# Designing a minibinder against chorismate lyase

A tryptophan sits on a β-strand of chorismate lyase from Gammaproteobacteria, offering a broad ring to pack against and an NH for hydrogen bonding. Here a script mutates a 72-residue minibinder aimed at that surface. Every structure is a model, and every verdict on binding is a prediction drawn from it, not a measurement.

The target: MNHFFVSSGYIEPAEASLLALPNFHALPPFLRVLLTTDGTVTKSLESYFWEPVKVETLAQGWITLAEDKPEIARTTGDKVWQRQVRLVGQKSKTEYAQAQSHICADQLPVHIREALEAGKVGIGELLRECGLETYRQITCVGSTPDDGSASAAAGTVWRSYRIVMGHQPFIQIREEFPVSVYL

The starting binder: SAEEDAAFRAVLERVAPRLERASRALIDSLARYGDSAAALPIEMEGYLIALVAVREPDGSWSVRVERLEPRR

In silico complex, binder last:
């Protein structure tokens, strides 16, 4: 079956790979938008669900990698700044997403790294304040099963992407979306 | 078409070692996270492909290469 956007323009490689993912067509339509957007997930959630959405930090700190992360040119044993957040609707108290990021924070100017470590600035603010030109590059998409669900669509779907700055991959992010929240 | 399929198959044979390494890395990563499926986009020799890994009900992994439509 031909997709509408294929007949009228472009499919990017990451978007095209979503078509190959099992059960992609059974996903709630808004999740398909979130998985393919190059805009911010937070603003998309606020617009669609019509409520403020807060990014809440669950944990962050320096870690030693237990596996290679070629998306940011790092190997097992390297130190990166790990940050885990959740996106929560402020009226509904619904957790719409979780995100885990791995940041090459040791490569940041000292004052910026210290602000990040102190929780005074988020990554988006950091990039905007410095006037850095960046782009996002989706590197993988996938799913996690829900063994207790009455529905095959009740697990999570996720995407992994990296943010590239000055031809250097700098941050790897994995965003996870519980499918049942979007039904 | 048969001609397009043959050209694509020839590309797959040339890049098979790279695809085998990528498949192993993808499966290892999925197993670490407890994931059950993933699609990895790859652009090579003018083709768009998805490397798709799925955990089967018996616990084994299946991996396939799916040719994607080219950009227009």
């Amino acid at each position: 079956m031909n997709h509408f956007f294929v007949s009228s323009g472009y499919i990017e490689p990451a978007e095209a790979s979503l078509l190959a993912l099992p059960n992609f067509h059974a996903l709630p339509p808004f999740l398909r938008v979130l998985l393919t957007t190059d805009g911010t997930v937070t603003k998309s959630l606020e617009s669609y669900f019509w409520e403020p959405v807060k990014v809440e930090t669950l944990a962050q700190g320096w870690i030693t990698l237990a596996e290679d992360k070629p998306e940011i040119a790092r190997t097992t044993g390297d130190k990166v700044w790990q940050r885990q957040v959740r996106l929560v609707g402020q009226k509904s108290k619904t957790e719409y997403a979780q995100a885990q990021s791995h940041i090459c924070a040791d490569q940041l100017p000292v004052h910026i790294r210290e602000a990040l470590e102190a929780g005074k600035v988020g990554i988006g603010e950091l990039l905007r304040e410095c006037g850095l030109e960046t782009y996002r590059q989706i590197t993988c998409v996938g799913s996690t099963p829900d063994d207790g669900s009455a529905s095959a669509a009740a697990g999570t779907v996720w995407r992994s992407y990296r943010i590239v700055m000055g031809h250097q991959p700098f941050i790897q992010i994995r965003e996870e979306f519980p499918v049942s929240v979007y039904l | 078409s048969a001609e397009e399929d043959a050209a694509f198959r020839a590309v797959l044979e040339r890049v098979a070692p790279r695809l085998e390494r990528a498949s192993r890395a993808l499966i290892d990563s999925l197993a670490r996270y407890g994931d059950s499926a993933a699609a990895l986009p790859i652009e090579m020799e003018g083709y768009l492909i998805a490397l798709v890994a799925v955990r089967e009900p018996d616990g084994s992994w299946s991996v396939r290469v799916e040719r994607l439509e080219p950009r227009r």

The binder's first strand pairs with the target's backbone at V141 and S143, while binder residues L30, D35 and A38 surround the tryptophan, W158. Each design is compared with the parent, the best so far. Mutations always refer to the binder.

## A37R+V52E

A37, in the first strand, pairs with the target's S143, and V52, in the second, rests against the target's A20. Grafting A37R+V52E onto the parent is predicted to loosen its grip sharply.

No reliable pose emerges. Charged side chains may fit poorly in these snug spots, though either mutation could be responsible.

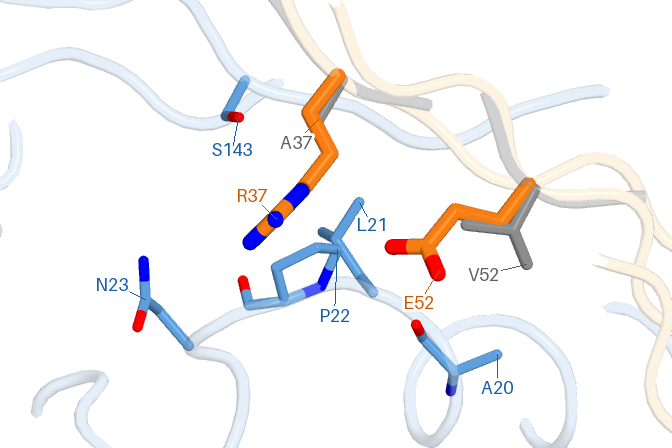
A37R+V52E near target A20, P22 and S143, with old side chains gray, new ones orange and target residues blue. Throughout, dashed lines are the polar contacts of just the one model drawn; a bond that most other predictions lack is treated as absent in the text.

## S36D

S36 opens the first strand, hydrogen bonding to the backbone of the target's S143 and touching P145. With S36D, the complex is expected to form much more readily, and this becomes the parent.

D36 keeps the strand pairing and the P145 contact, but its side chain now bonds to the side chain of S143. A carboxylate is a good acceptor for a serine hydroxyl, which may explain the gain.

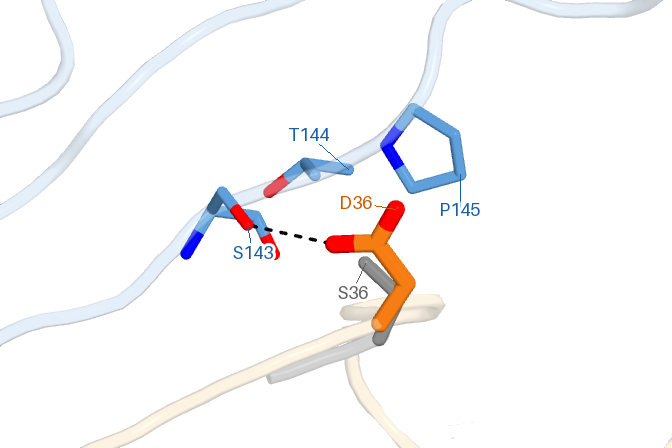
S36D beside target S143, T144 and P145.

## A38L+L40G

In the first strand, A38 lies against the target's W158 and L40 against C140. The A38L+L40G variant loses much of its predicted affinity.

The model cannot place it with confidence. Leucine may crowd the tryptophan, while glycine gives up packing and tends to weaken a strand.

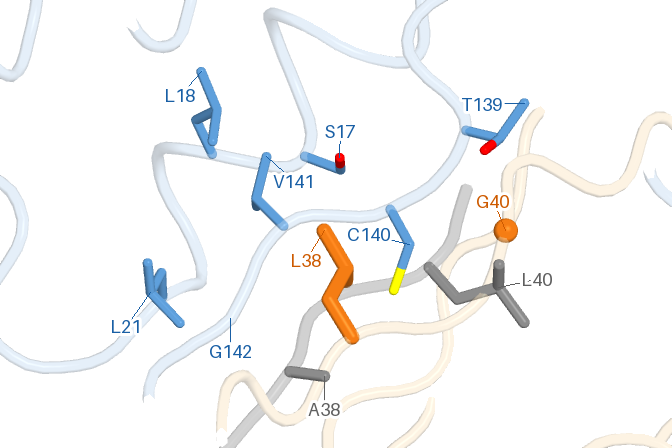
A38L+L40G by target T139, C140, V141 and G142.

## R32K

R32, on the helix, lies along the target's E67 and forms a salt bridge with it. Swapping in lysine weakens the modelled grip.

K32 keeps the salt bridge but loses the packing. Charge alone seems insufficient, and arginine's broad, flat tip probably covers the glutamate better.

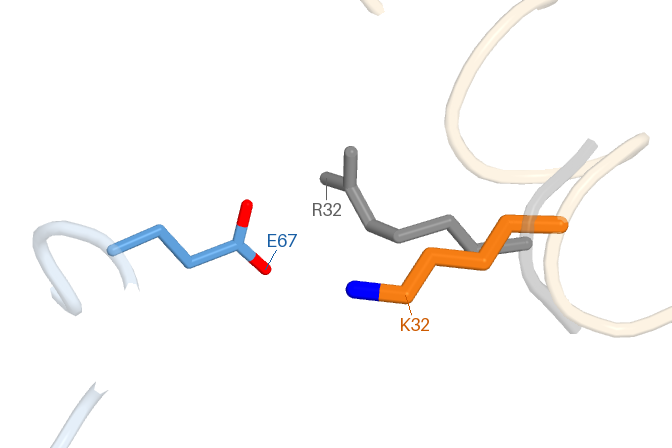
R32K next to target E67.

## D35S

The loop residue D35 hydrogen bonds to the target's T144 and W158, packs against that ring and forms a salt bridge with R174. With D35S, the complex is predicted to form less readily.

Serine keeps the hydrogen bonds and adds another to the backbone of S143. However, the salt bridge and ring packing vanish, as does R32's packing against E67. The lost negative charge beside R174 is a likely cost.

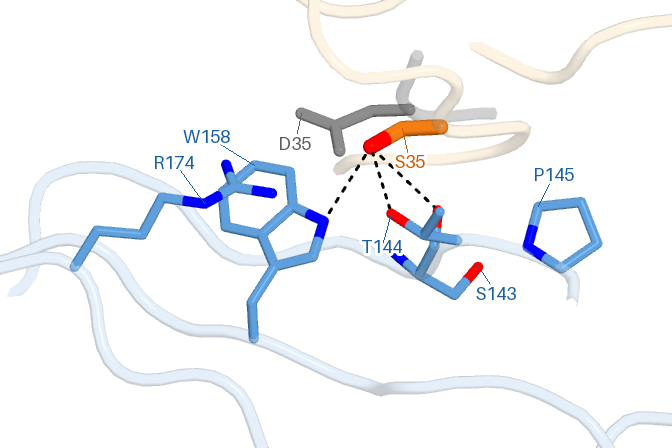
D35S among target S143, T144, W158 and R174.

## P41L+M44R

Further along the first strand, P41 touches the target's P13, A14 and T139, while M44 has no lasting contact. The P41L+M44R variant gains predicted affinity and takes over as parent.

The binder shifts. L41 packs against V6, I11 and T139 and pairs with the backbone of T139, plausibly because leucine has the backbone NH that proline lacks. The target's F4 now meets binder residues R18, I42 and R44 and pairs with the backbone of E43, while contacts with P13, A16 and S17 fall away. Neither mutation is tested alone, so they share the credit.

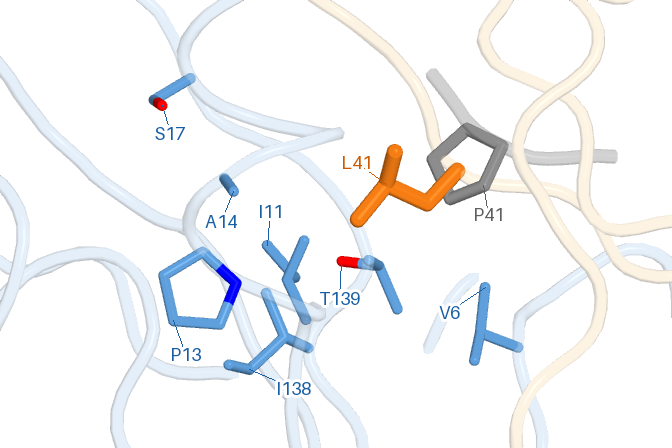
P41L near target V6, I11, P13, A14 and T139.

## E66L

E66, in the third strand, has no steady partner on the target. Introducing E66L is predicted to loosen the grip greatly.

L66 only grazes the target's A20. The pose moves, and although L48 regains P13, R18 and I42 leave F4 and L41 leaves I11. The local contacts do not explain why.

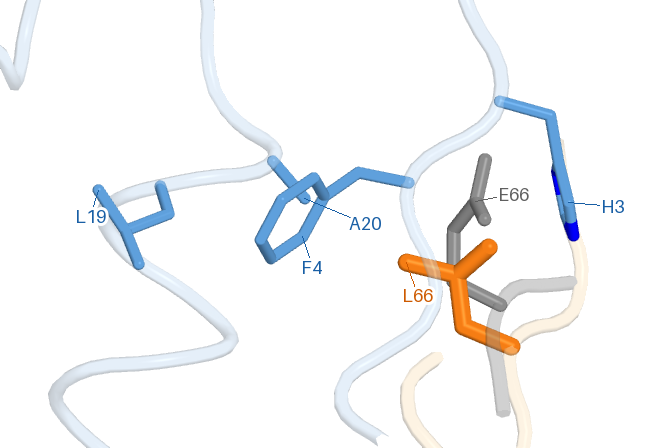
E66L with target F4, L19 and A20.

## R18K+R32I

On the helix, R18 leans on the target's F4, and R32 holds its salt bridge to E67. With R18K+R32I, the complex is expected to form far less readily.

There is no trustworthy pose to inspect. Isoleucine cannot make a salt bridge, and even lysine fell short at 32, but R18K may contribute too.

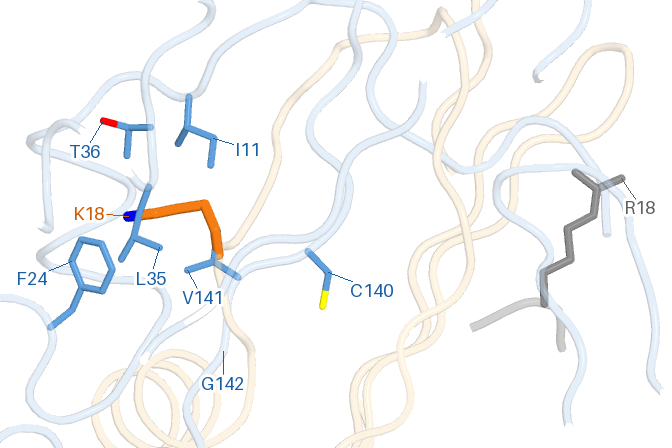
R18K with target I11, F24, C140 and V141.

## A38G+L40Q

A38 and L40 still sit against the target's W158 and C140. The A38G+L40Q variant suffers a large drop in computed affinity.

G38 merely brushes V141 and G142, and Q40 hardly reaches T139 and C140. The binder slides, and L41 loses its packing against I11 and T139, as R18 does against F4. This stretch probably needs well-fitted nonpolar side chains.

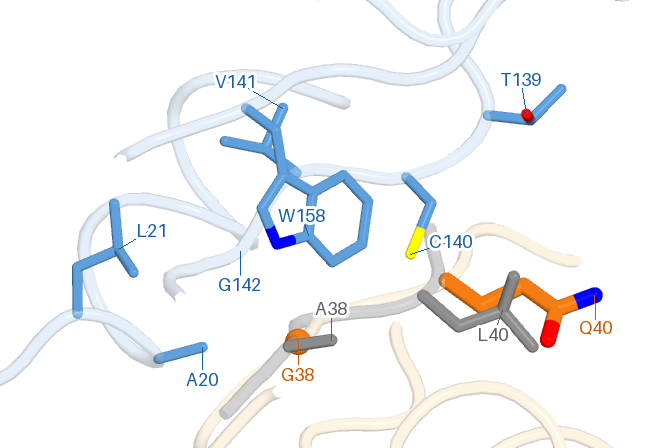
A38G+L40Q near target T139, C140, V141, G142 and W158.

## I42W+R71D

I42, in the first strand, touches the target's F4, while R71, in the tail, hydrogen bonds to S8 and the backbone of Y10. Adding I42W+R71D weakens the predicted hold.

Neither new residue finds a stable contact. R18 also leaves F4, and E43 loses its bonds to the backbones of F4 and S7. Tryptophan's bulk or aspartate's inability to donate hydrogen bonds could be unsettling the target's N-terminal segment.

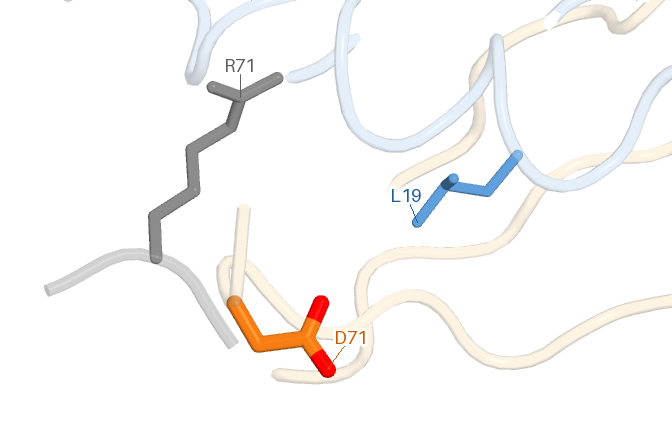
R71D shown with target L19.

## L40M+R44N

In the first strand, L40 contacts the target's C140 and R44 contacts F4. With L40M+R44N, the complex is predicted to form about as readily, and the parent stays.

M40 packs against F5 instead, N44 scarcely meets F4, and L41 loses I11. Methionine seems an adequate greasy substitute, and arginine at 44 looks dispensable in this combination.

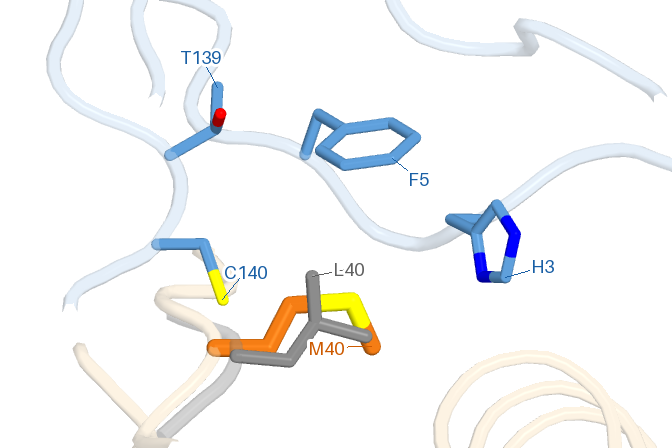
L40M near target H3, F5, T139 and C140.

## E43R+E69R

E43, in the first strand, pairs with the target's F4 and hydrogen bonds to S7, while E69, in the third, touches E15. The E43R+E69R variant is predicted to lose a great deal of affinity.

No dependable pose results. Arginine at 69 might seem suited to E15, but arginine at 43 cannot accept hydrogen bonds as glutamate does. The two effects cannot be separated.

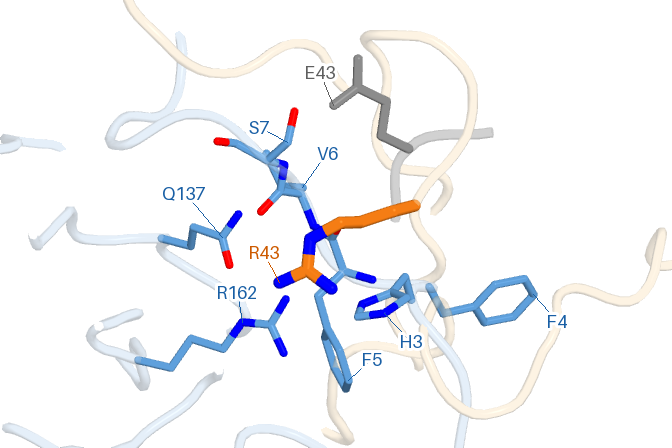
E43R by target F4, V6, S7 and R162.

## I42L

I42 again rests on the target's F4. Putting leucine there leaves the modelled grip essentially unchanged, so the parent is kept.

L42 has no persistent contact, and binder residues A39, L48 and V54 lose their packing against L21, V6 and P22. Those contacts appear expendable, which suggests that the earlier I42W+R71D loss involved more than position 42 leaving F4.

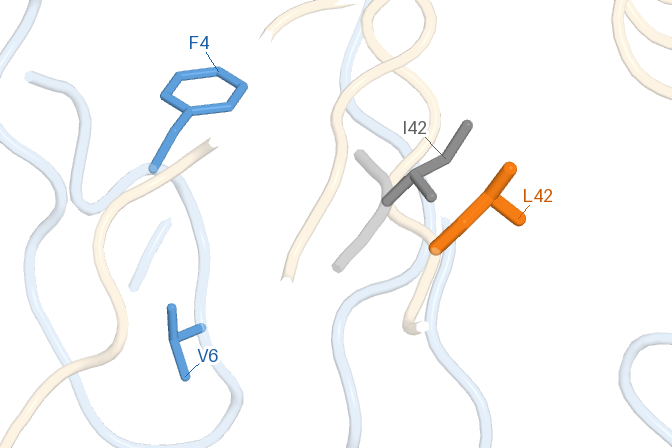
I42L beside target F4 and V6.

## L19A+R71K

The binder's L19, on the helix, packs against the target's F4, and R71 bonds to S8 and Y10. With L19A+R71K, the complex is expected to form much less readily.

Its placement is too uncertain to read. Alanine removes hydrophobic bulk, and lysine may not reproduce arginine's hydrogen bonding, so either could matter.

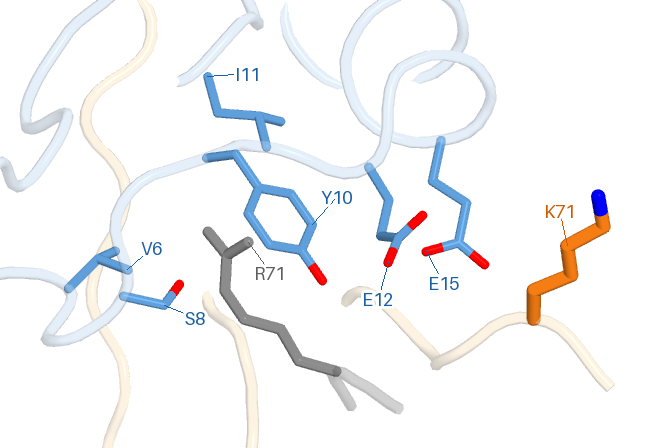
R71K near target S8, Y10 and E12.

## V15A+S29E

On the helix, V15 just skims the target's F4, and S29 hydrogen bonds to E67. The V15A+S29E variant gains computed affinity and becomes the parent.

A15 makes no regular contact. E29 forms a salt bridge with the target's K69, though it also approaches the negative E71. The bridge plausibly outweighs that repulsion, but a contribution from V15A cannot be excluded.

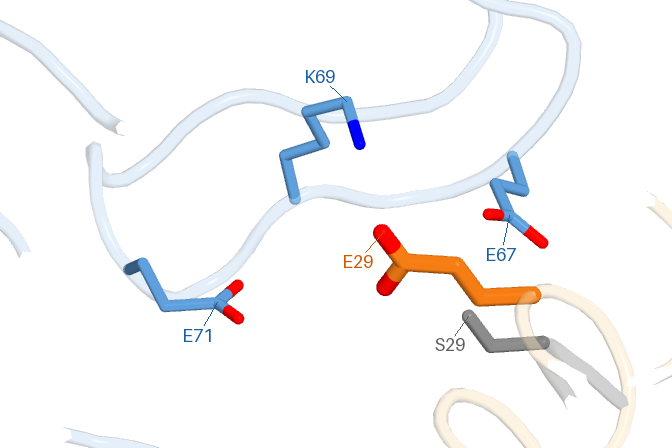
S29E among target E67, K69 and E71.

## E66L on the new parent

E66 now makes only glancing contact with the target's L18. Grafting E66L onto this parent is predicted to loosen its grip severely.

L66 finds no steady partner, R18 and I42 again leave F4, and E43 stops packing against V6. The effect appears indirect, and the contacts leave its cause open.

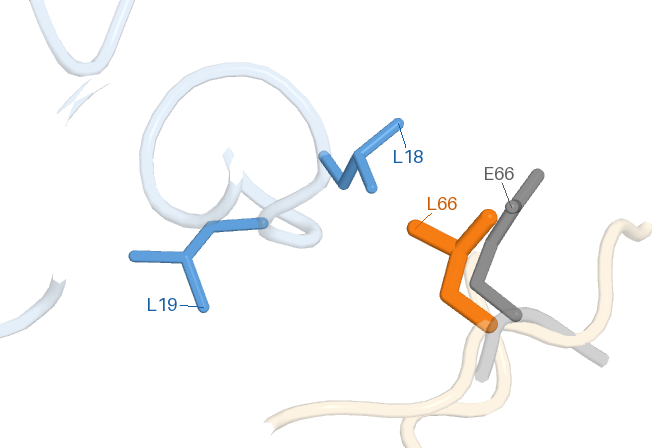
E66L near target L18 and L19.

## What this target wants

The best design carries V15A+S29E+S36D+P41L+M44R. It is predicted to bind far better than the start, with a confidently modelled interface.

Its sequence: SAEEDAAFRAVLERAAPRLERASRALIDELARYGDDAAALLIEREGYLIALVAVREPDGSWSVRVERLEPRR

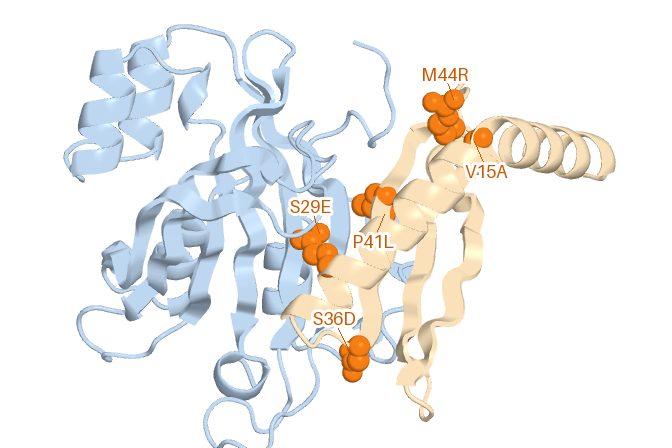
The final complex, with the target pale blue, the binder pale orange and side chains that differ from the start as orange spheres.

The predictions favor a binder strand that pairs with the target's T139, V141 and S143 and continues to F4. Along it, they favor alanine at 37 and 38, leucine or methionine at 40, leucine at 41 and isoleucine or leucine at 42, though most of this evidence comes from paired mutations.

Around the strand, they favor aspartate at 35 for the target's R174 and W158, aspartate at 36 for S143, and arginine at 32 for E67. More tentatively, they favor glutamate at 29 for K69, glutamate at 43 for S7, and keeping the binder's R18, L19 and R71.

They disfavor leucine at 66, glycine in the pairing strand and, with less certainty, new charges at the packed positions 37 and 52. Even a conservative swap like R32K can cost predicted affinity when it keeps the charge but changes the fit.